The starting design is a nanobody modelled against a GyrI-like small molecule binding domain-containing protein from the Terrabacteria group.

Target sequence: MEFLTIEEGLCVQCMHIGPFDDEPGTIARMDQYLLENGYENDFSKERFHHEIYLSDARRVAPEKWRTVIRHPIK

Starting binder: QVQLVESGGGLVQPGGSLRLSCAASGFSISFAAMTWVRQAPGKGPEWIATINYYDETFYDDSTKGRFTISRDNAKNTLYLQMTSLKPEDTALYYCAKGGPYGYPGSPDAFAYRGPGTQVTVSS

Here is the predicted structure of the unmutated complex.
């Protein structure tokens, strides 16, 4: 057995509730938070946009989907 | 309903080129981060490239300079242009919504990936 360690560093995250096509609104709120608090996005080949899907799309209506969006920041 | 379907794979000689396509439905690819991943038999998945929400592109070092990720928002389709193909590029290639990995505690492996398209590089 082999352990893999992944270090994400400092991130911002937000729960997005609803369809995927509404994600830009959630992302805009995250970006506004960064601006107001003196942070910047820190995307690179090692630090990415992440989505964590908490809802089973086969069983849950799109307006109730829960997705955590996480962005690296600096 | 969300669906991703890859195409464009096949058998190609070393040094050859292929363009893979990933047709998306159920969401707009223009508002998403999208990723190509490959998996060879008996190996874990290997991240290849990501295009993020801001249209920035990122590549794994082993394929950088040979592979190009792009998308056509009007066709709702993601692409991977592959050139200078090598036998070690032989794998199942699939696209996914989001970054290269899900959050470790809650993967949903079959809702937001395609079934993949086989690329075989052999002399």
């Amino acid at each position: 057995m082999e352990f893999l360690t992944i270090e994400e560093g400092l991130c911002v995250q937000c729960m997005h509730i609803g369809p995927f096509d509404d994600e830009p609104g959630t992302i805009a709120r995250m970006d506004q938070y960064l601006l107001e608090n003196g942070y910047e996005n820190d995307f690179s080949k090692e630090r990415f946009h992440h989505e964590i899907y908490l809802s089973d799309a086969r069983r849950v209506a799109p307006e109730k989907w829960r997705t955590v969006i996480r962005h690296p920041i600096k | 309903q969300v669906q991703l379907v890859e195409s464009g794979g096949g058998l190609v000689q070393p040094g050859g080129s292929l363009r893979l396509s990933c047709a998306a439905s159920g969401f707009s690819i223009s508002f998403a981060a999208m990723t190509w991943v490959r998996q060879a038999p008996g190996k874990g998945p290997e991240w290849i490239a990501t295009i993020n929400y801001y249209d920035e592109t990122f590549y794994d070092d082993s394929t950088k300079g040979r592979f190009t990720i792009s998308r056509d928002n009007a066709k709702n389709t993601l692409y991977l242009q592959m050139t200078s193909l090598k036998p070690e590029d032989t794998a199942l290639y699939y696209c996914a919504k989001g970054g290269p990995y899900g959050y470790p505690g809650s993967p949903d492996a079959f809702a937001y990936r395609g079934p993949g398209t086989q690329v075989t590089v052999s002399s």

Residues are numbered sequentially along each chain, not by an antibody scheme. The binder's CDR3 lies along the target's H49 to Y53 stretch, which is mostly strand. CDR1 meets target helix residues F20, D21 and P24, while CDR2 and the nearby framework cover the target loop bearing F43, K45 and F48. All structures and binding outcomes here are predictions, with no experimental measurements behind them. Each variant is compared with the reference, the best design so far.

G99->Y replaces a CDR3 glycine whose backbone hydrogen-bonds to that of target H49. With this mutation, the complex is predicted to form less readily. No reliable pose emerges, but such a close backbone approach probably leaves little room for a ring.

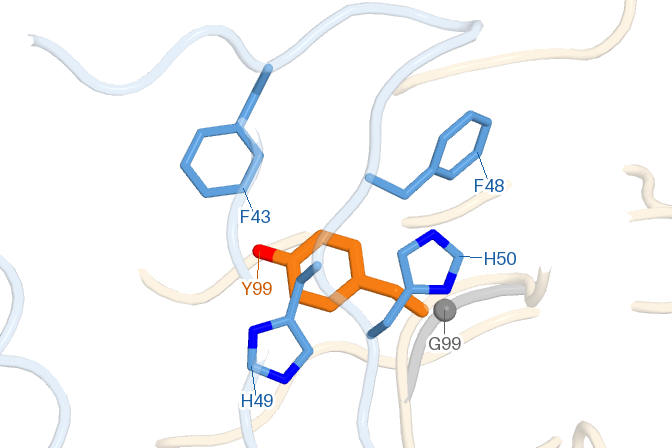
G99->Y laid onto the reference pose near target F43, F48, H49 and H50, with the old side chain gray, the new one orange and target residues blue. Dashes in these pictures mark polar contacts in a single prediction; the description keeps to bonds found in a majority of the models.

F58->R/Y103->A changes a CDR2 ring resting on target F43, S44 and K45 and a CDR3 ring against target I52 and R70. The modelled binder appears to bind less tightly, and its placement is uncertain. Arginine may be unwelcome beside the positive K45, although the two mutations' effects cannot be separated.

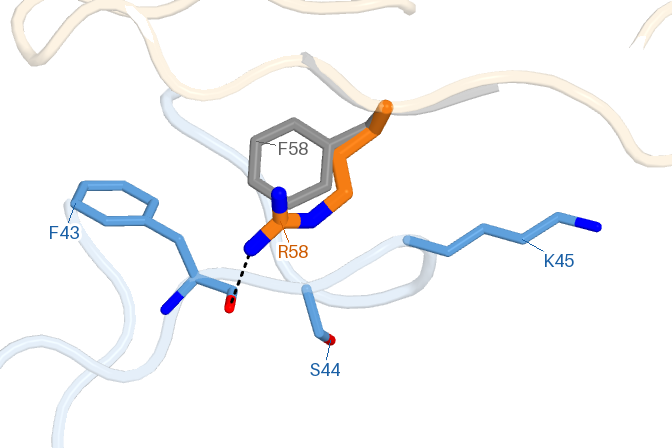
F58->R with target F43, S44 and K45.

F58->I alters only the ring covering target F43, S44 and K45. Predicted binding worsens, and no dependable pose results. The loop seems to need more than hydrophobicity, perhaps the broad, flat face of phenylalanine.

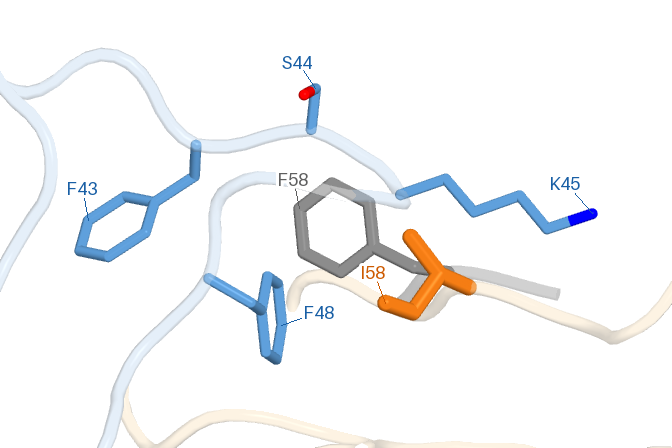
F58->I with target F43, S44, K45 and F48.

G102->S/Y112->H changes a CDR3 glycine with no lasting contact and a tyrosine touching target F20, Y53 and A57. Relative to the reference, the computed interaction is stronger, and both mutations are carried forward. Binder S102 lies against target E51 and hydrogen-bonds to its backbone, while H112 retains target F20 and Y53. Backbone hydrogen bonds also appear from binder Y103 to target E51 and Y53, and from binder G105 to target Y53. This strand-like pairing plausibly explains the gain, though neither mutation can be credited alone.

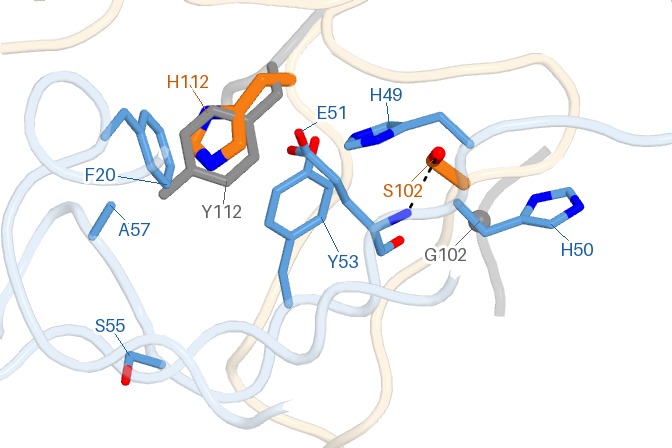
G102->S/Y112->H with target F20, H49, H50, E51, Y53, S55 and A57.

K97->F replaces a CDR3 lysine that forms salt bridges with target E23 and E51, touches target F20 and has a backbone hydrogen bond to target Y53. The predicted outcome for engagement is a large loss. The variant cannot be placed reliably, possibly because a neutral ring leaves the acidic side chains without a countercharge.

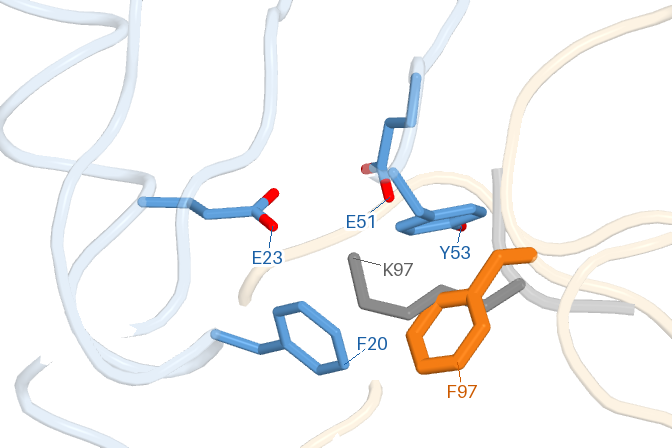
K97->F laid onto the reference pose near target F20, E23, E51 and Y53.

F58->V/S106->G shrinks the residue over target F43, S44 and K45 and removes a CDR3 serine that touches target L54 and hydrogen-bonds to its backbone. The complex is expected to form far less readily, with no trustworthy pose. Losing either the ring or the hydroxyl could be responsible.

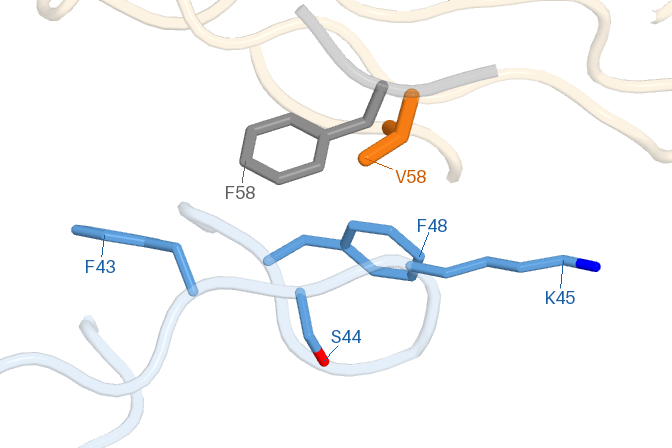
F58->V with target F43, S44, K45 and F48.

A109->Y/F110->W enlarges two CDR3 residues, the first against target Y53, L54 and S55, the second against target D56, A57 and R58. In the model, the binder appears to hold less tightly. Binder Y109 keeps only L54, and W110 has no stable contact. Binder Y103 gains target I6 but loses its backbone bond to target E51, and binder S102 lets go of E51 too. The added bulk probably displaces the loop.

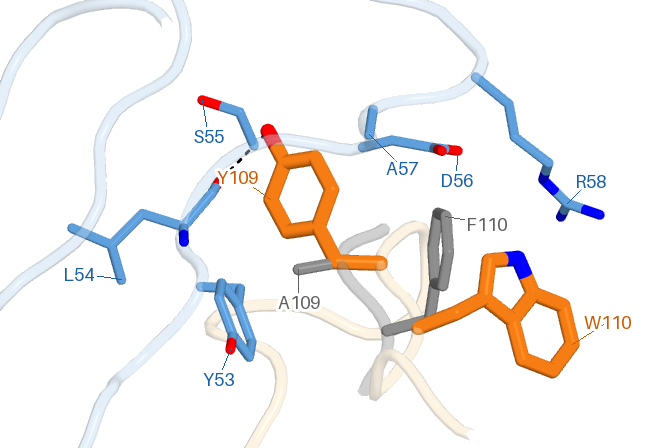
A109->Y/F110->W with target Y53 through R58.

E56->M/F58->L changes a CDR2 glutamate that grazes target F43, together with the ring on target F43, S44 and K45. Predicted binding worsens sharply, and the pose is unresolved. This fits an aromatic preference at binder position 58, but the methionine may also contribute.

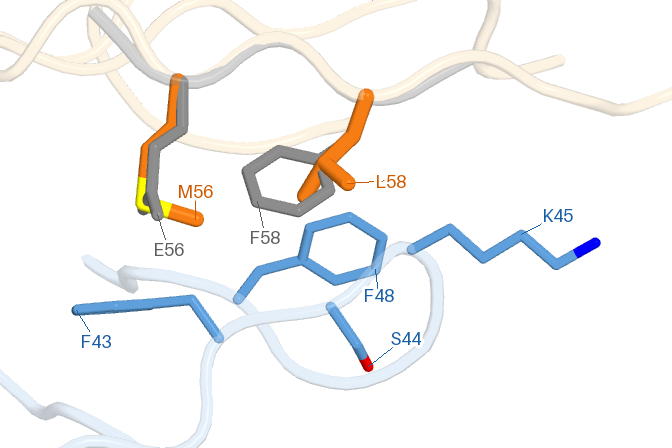
E56->M/F58->L laid onto the reference pose near target F43, S44, K45 and F48.

Y101->L replaces a CDR3 tyrosine that, in the reference, sits against target L4, I6 and H50. The mutation makes the computed interaction much weaker. No clear pose is found, and leucine may be too short to span this patch.

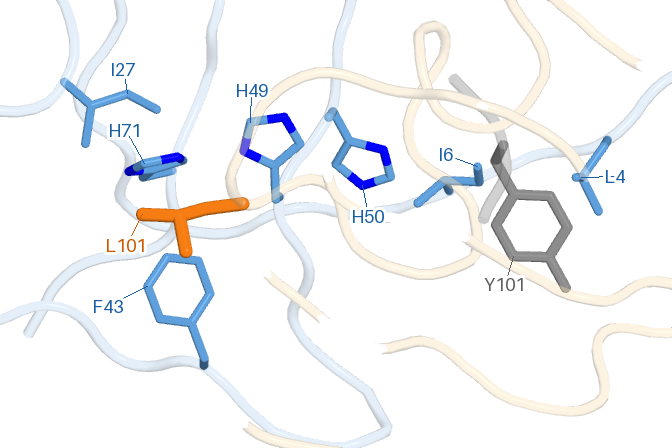
Y101->L laid onto the reference pose near target L4, I6, I27, F43, H49, H50 and H71.

K97->N puts a short, neutral amide in place of the lysine that bridges target E23 and E51 and contacts target F20 and Y53. The expected result is a large loss of engagement, with no reliable placement. Since a polar and an aromatic replacement both fare badly, lysine's charge and reach probably matter.

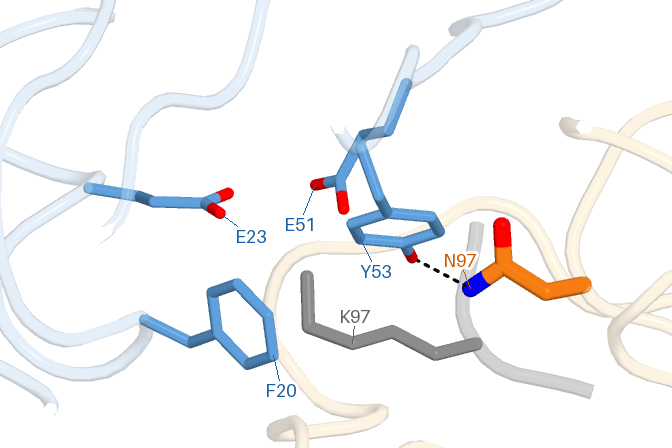
K97->N with target F20, E23, E51 and Y53.

Y101->M swaps the ring against target L4, I6 and H50 for a flexible hydrophobic chain. The complex is predicted to form far less readily, and its geometry is uncertain. Together with the leucine result, this suggests a need for tyrosine's ring, its hydroxyl or both.

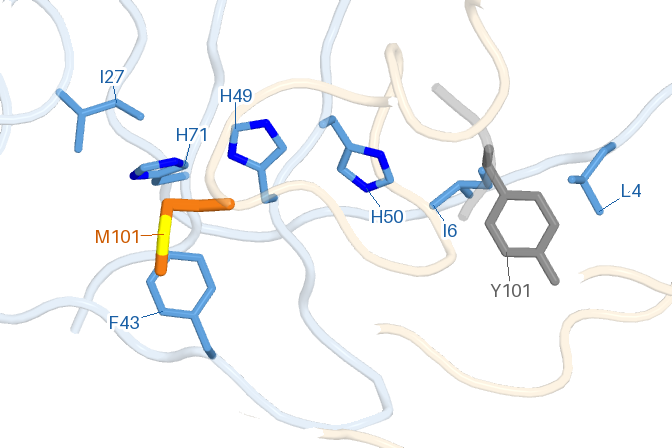
Y101->M laid onto the reference pose near target L4, I6, I27, F43, H49, H50 and H71.

Y103->G removes a side chain touching target I52 from a residue whose backbone pairs with target E51 and Y53. The modelled binder appears to bind more tightly and becomes the reference. G103 gives up the I52 contact but keeps the pairing. The backbone seems to be what counts here, and glycine may let it settle with less strain.

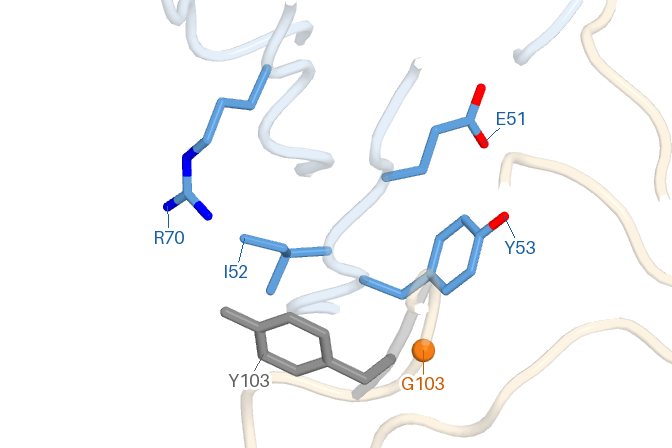
Y103->G with target E51, I52, Y53 and R70.

S102->N lengthens the residue that rests on target E51 and hydrogen-bonds to its backbone. Predicted binding holds about level, so the reference keeps serine. Asparagine makes the same contacts, suggesting that either small polar side chain serves. Elsewhere, binder D108 meets target D56 and binder A111 meets target Y53, while binder K97 loses its backbone bond to that tyrosine.

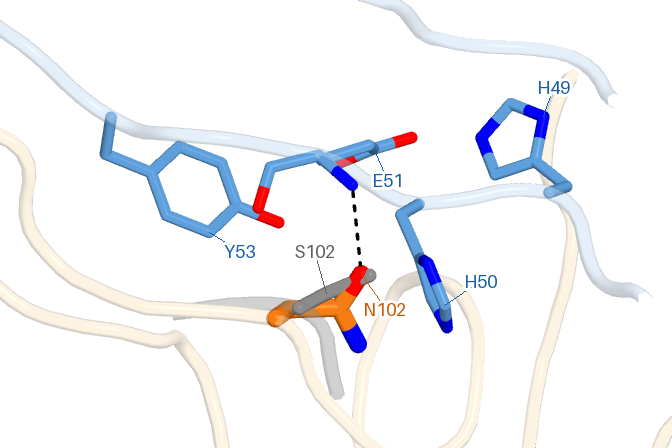
S102->N with target H49, H50, E51 and Y53.

E56->Y replaces the glutamate that only brushes target F43. Relative to the reference, the computed interaction is much weaker. The tyrosine finds no lasting partner, binder Y53 leaves target P24, and binder S106 loses its hold on target L54. These scattered losses suggest a shifted pose, but the contacts do not explain its cause.

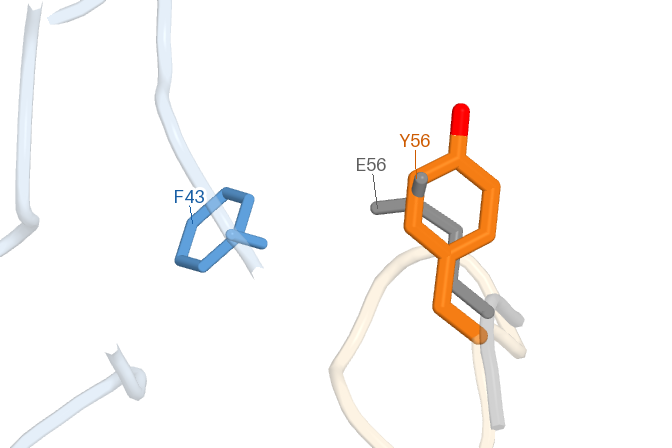
E56->Y with target F43.

G105->P alters a CDR3 glycine whose backbone pairs with target Y53. The predicted outcome is a large loss of engagement. Proline touches target I52 and L54, but the pairing disappears, binder S106 releases L54, and binder Y101 leaves target H50. Proline's missing amide hydrogen and restricted backbone are likely causes.

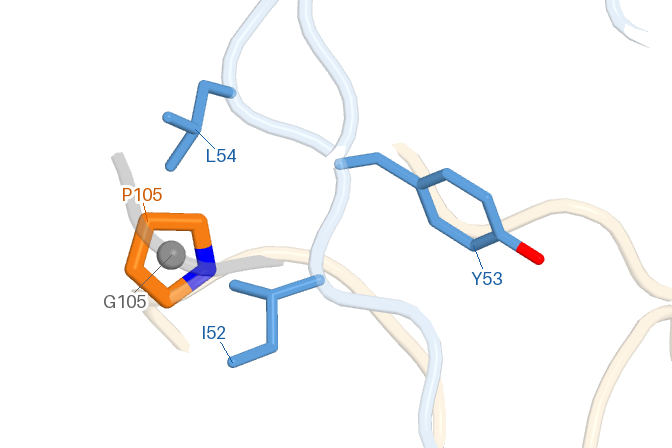
G105->P with target I52, Y53 and L54.

T50->V exchanges a hydroxyl for a methyl on a CDR2 residue in marginal contact with target F48. The complex is expected to form more readily, and this variant becomes the reference. V50 now sits against F48, although binder Y101 loses target H50. A nonpolar side chain of similar size probably suits the phenyl ring better.

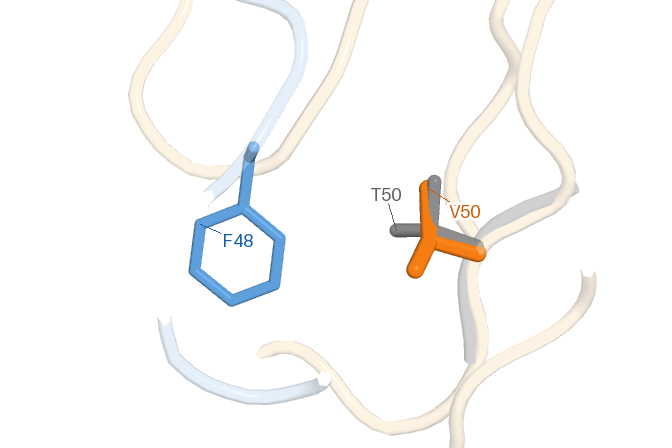
T50->V with target F48.

A33->S adds a hydroxyl to a CDR1 alanine lying against target H49. The binder is predicted to bind less tightly. S33 still touches H49, binder Y101 regains target H50, and binder F110 gains target Y53 and L54. However, binder G103 and G105 lose their backbone bonds to target Y53, as does binder S106 its bond to the L54 backbone. The extra packing apparently fails to offset the disrupted pairing.

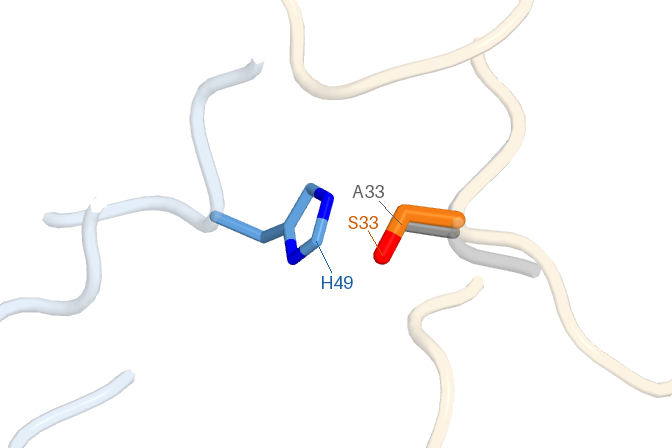
A33->S with target H49.

The best design overall carries T50->V/G102->S/Y103->G/Y112->H. It is predicted to bind far better than the starting design, and its interface is modelled with confidence.

Final binder: QVQLVESGGGLVQPGGSLRLSCAASGFSISFAAMTWVRQAPGKGPEWIAVINYYDETFYDDSTKGRFTISRDNAKNTLYLQMTSLKPEDTALYYCAKGGPYSGPGSPDAFAHRGPGTQVTVSS

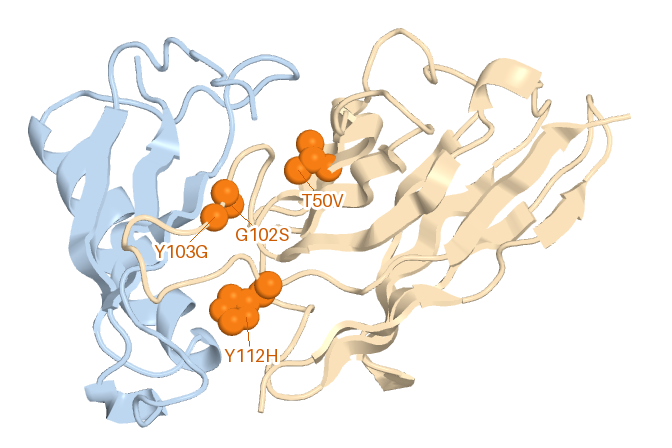
The final complex, with the target pale blue, the binder pale orange and side chains that differ from the start as orange spheres.

The predictions favor a binder whose CDR3 pairs backbone to backbone with target H49, E51 and Y53. Glycines at binder positions 99, 103 and 105 suit that pairing, supported by serine or asparagine at 102 and by S106 reaching the backbone of target L54. They also favor lysine at binder position 97 facing target E23 and E51, phenylalanine at 58 over the target's F43 to K45 loop, and small nonpolar residues at 50 and 33 against target F48 and H49. Histidine at 112 is accommodated beside target F20 and Y53. Tyrosine is preferred at binder position 101, although the final contacts do not show why.

The binder changes to avoid, on these predictions, are removing the charge at 97, trading the rings at 58 or 101 for aliphatic chains, and introducing bulk at 99, proline at 105, serine at 33 or tyrosine at 56. Enlarging 109 and 110 together is also disfavored. Wherever a variant gains side-chain contacts at the expense of CDR3's backbone pairing with the target strand, its predicted binding falls.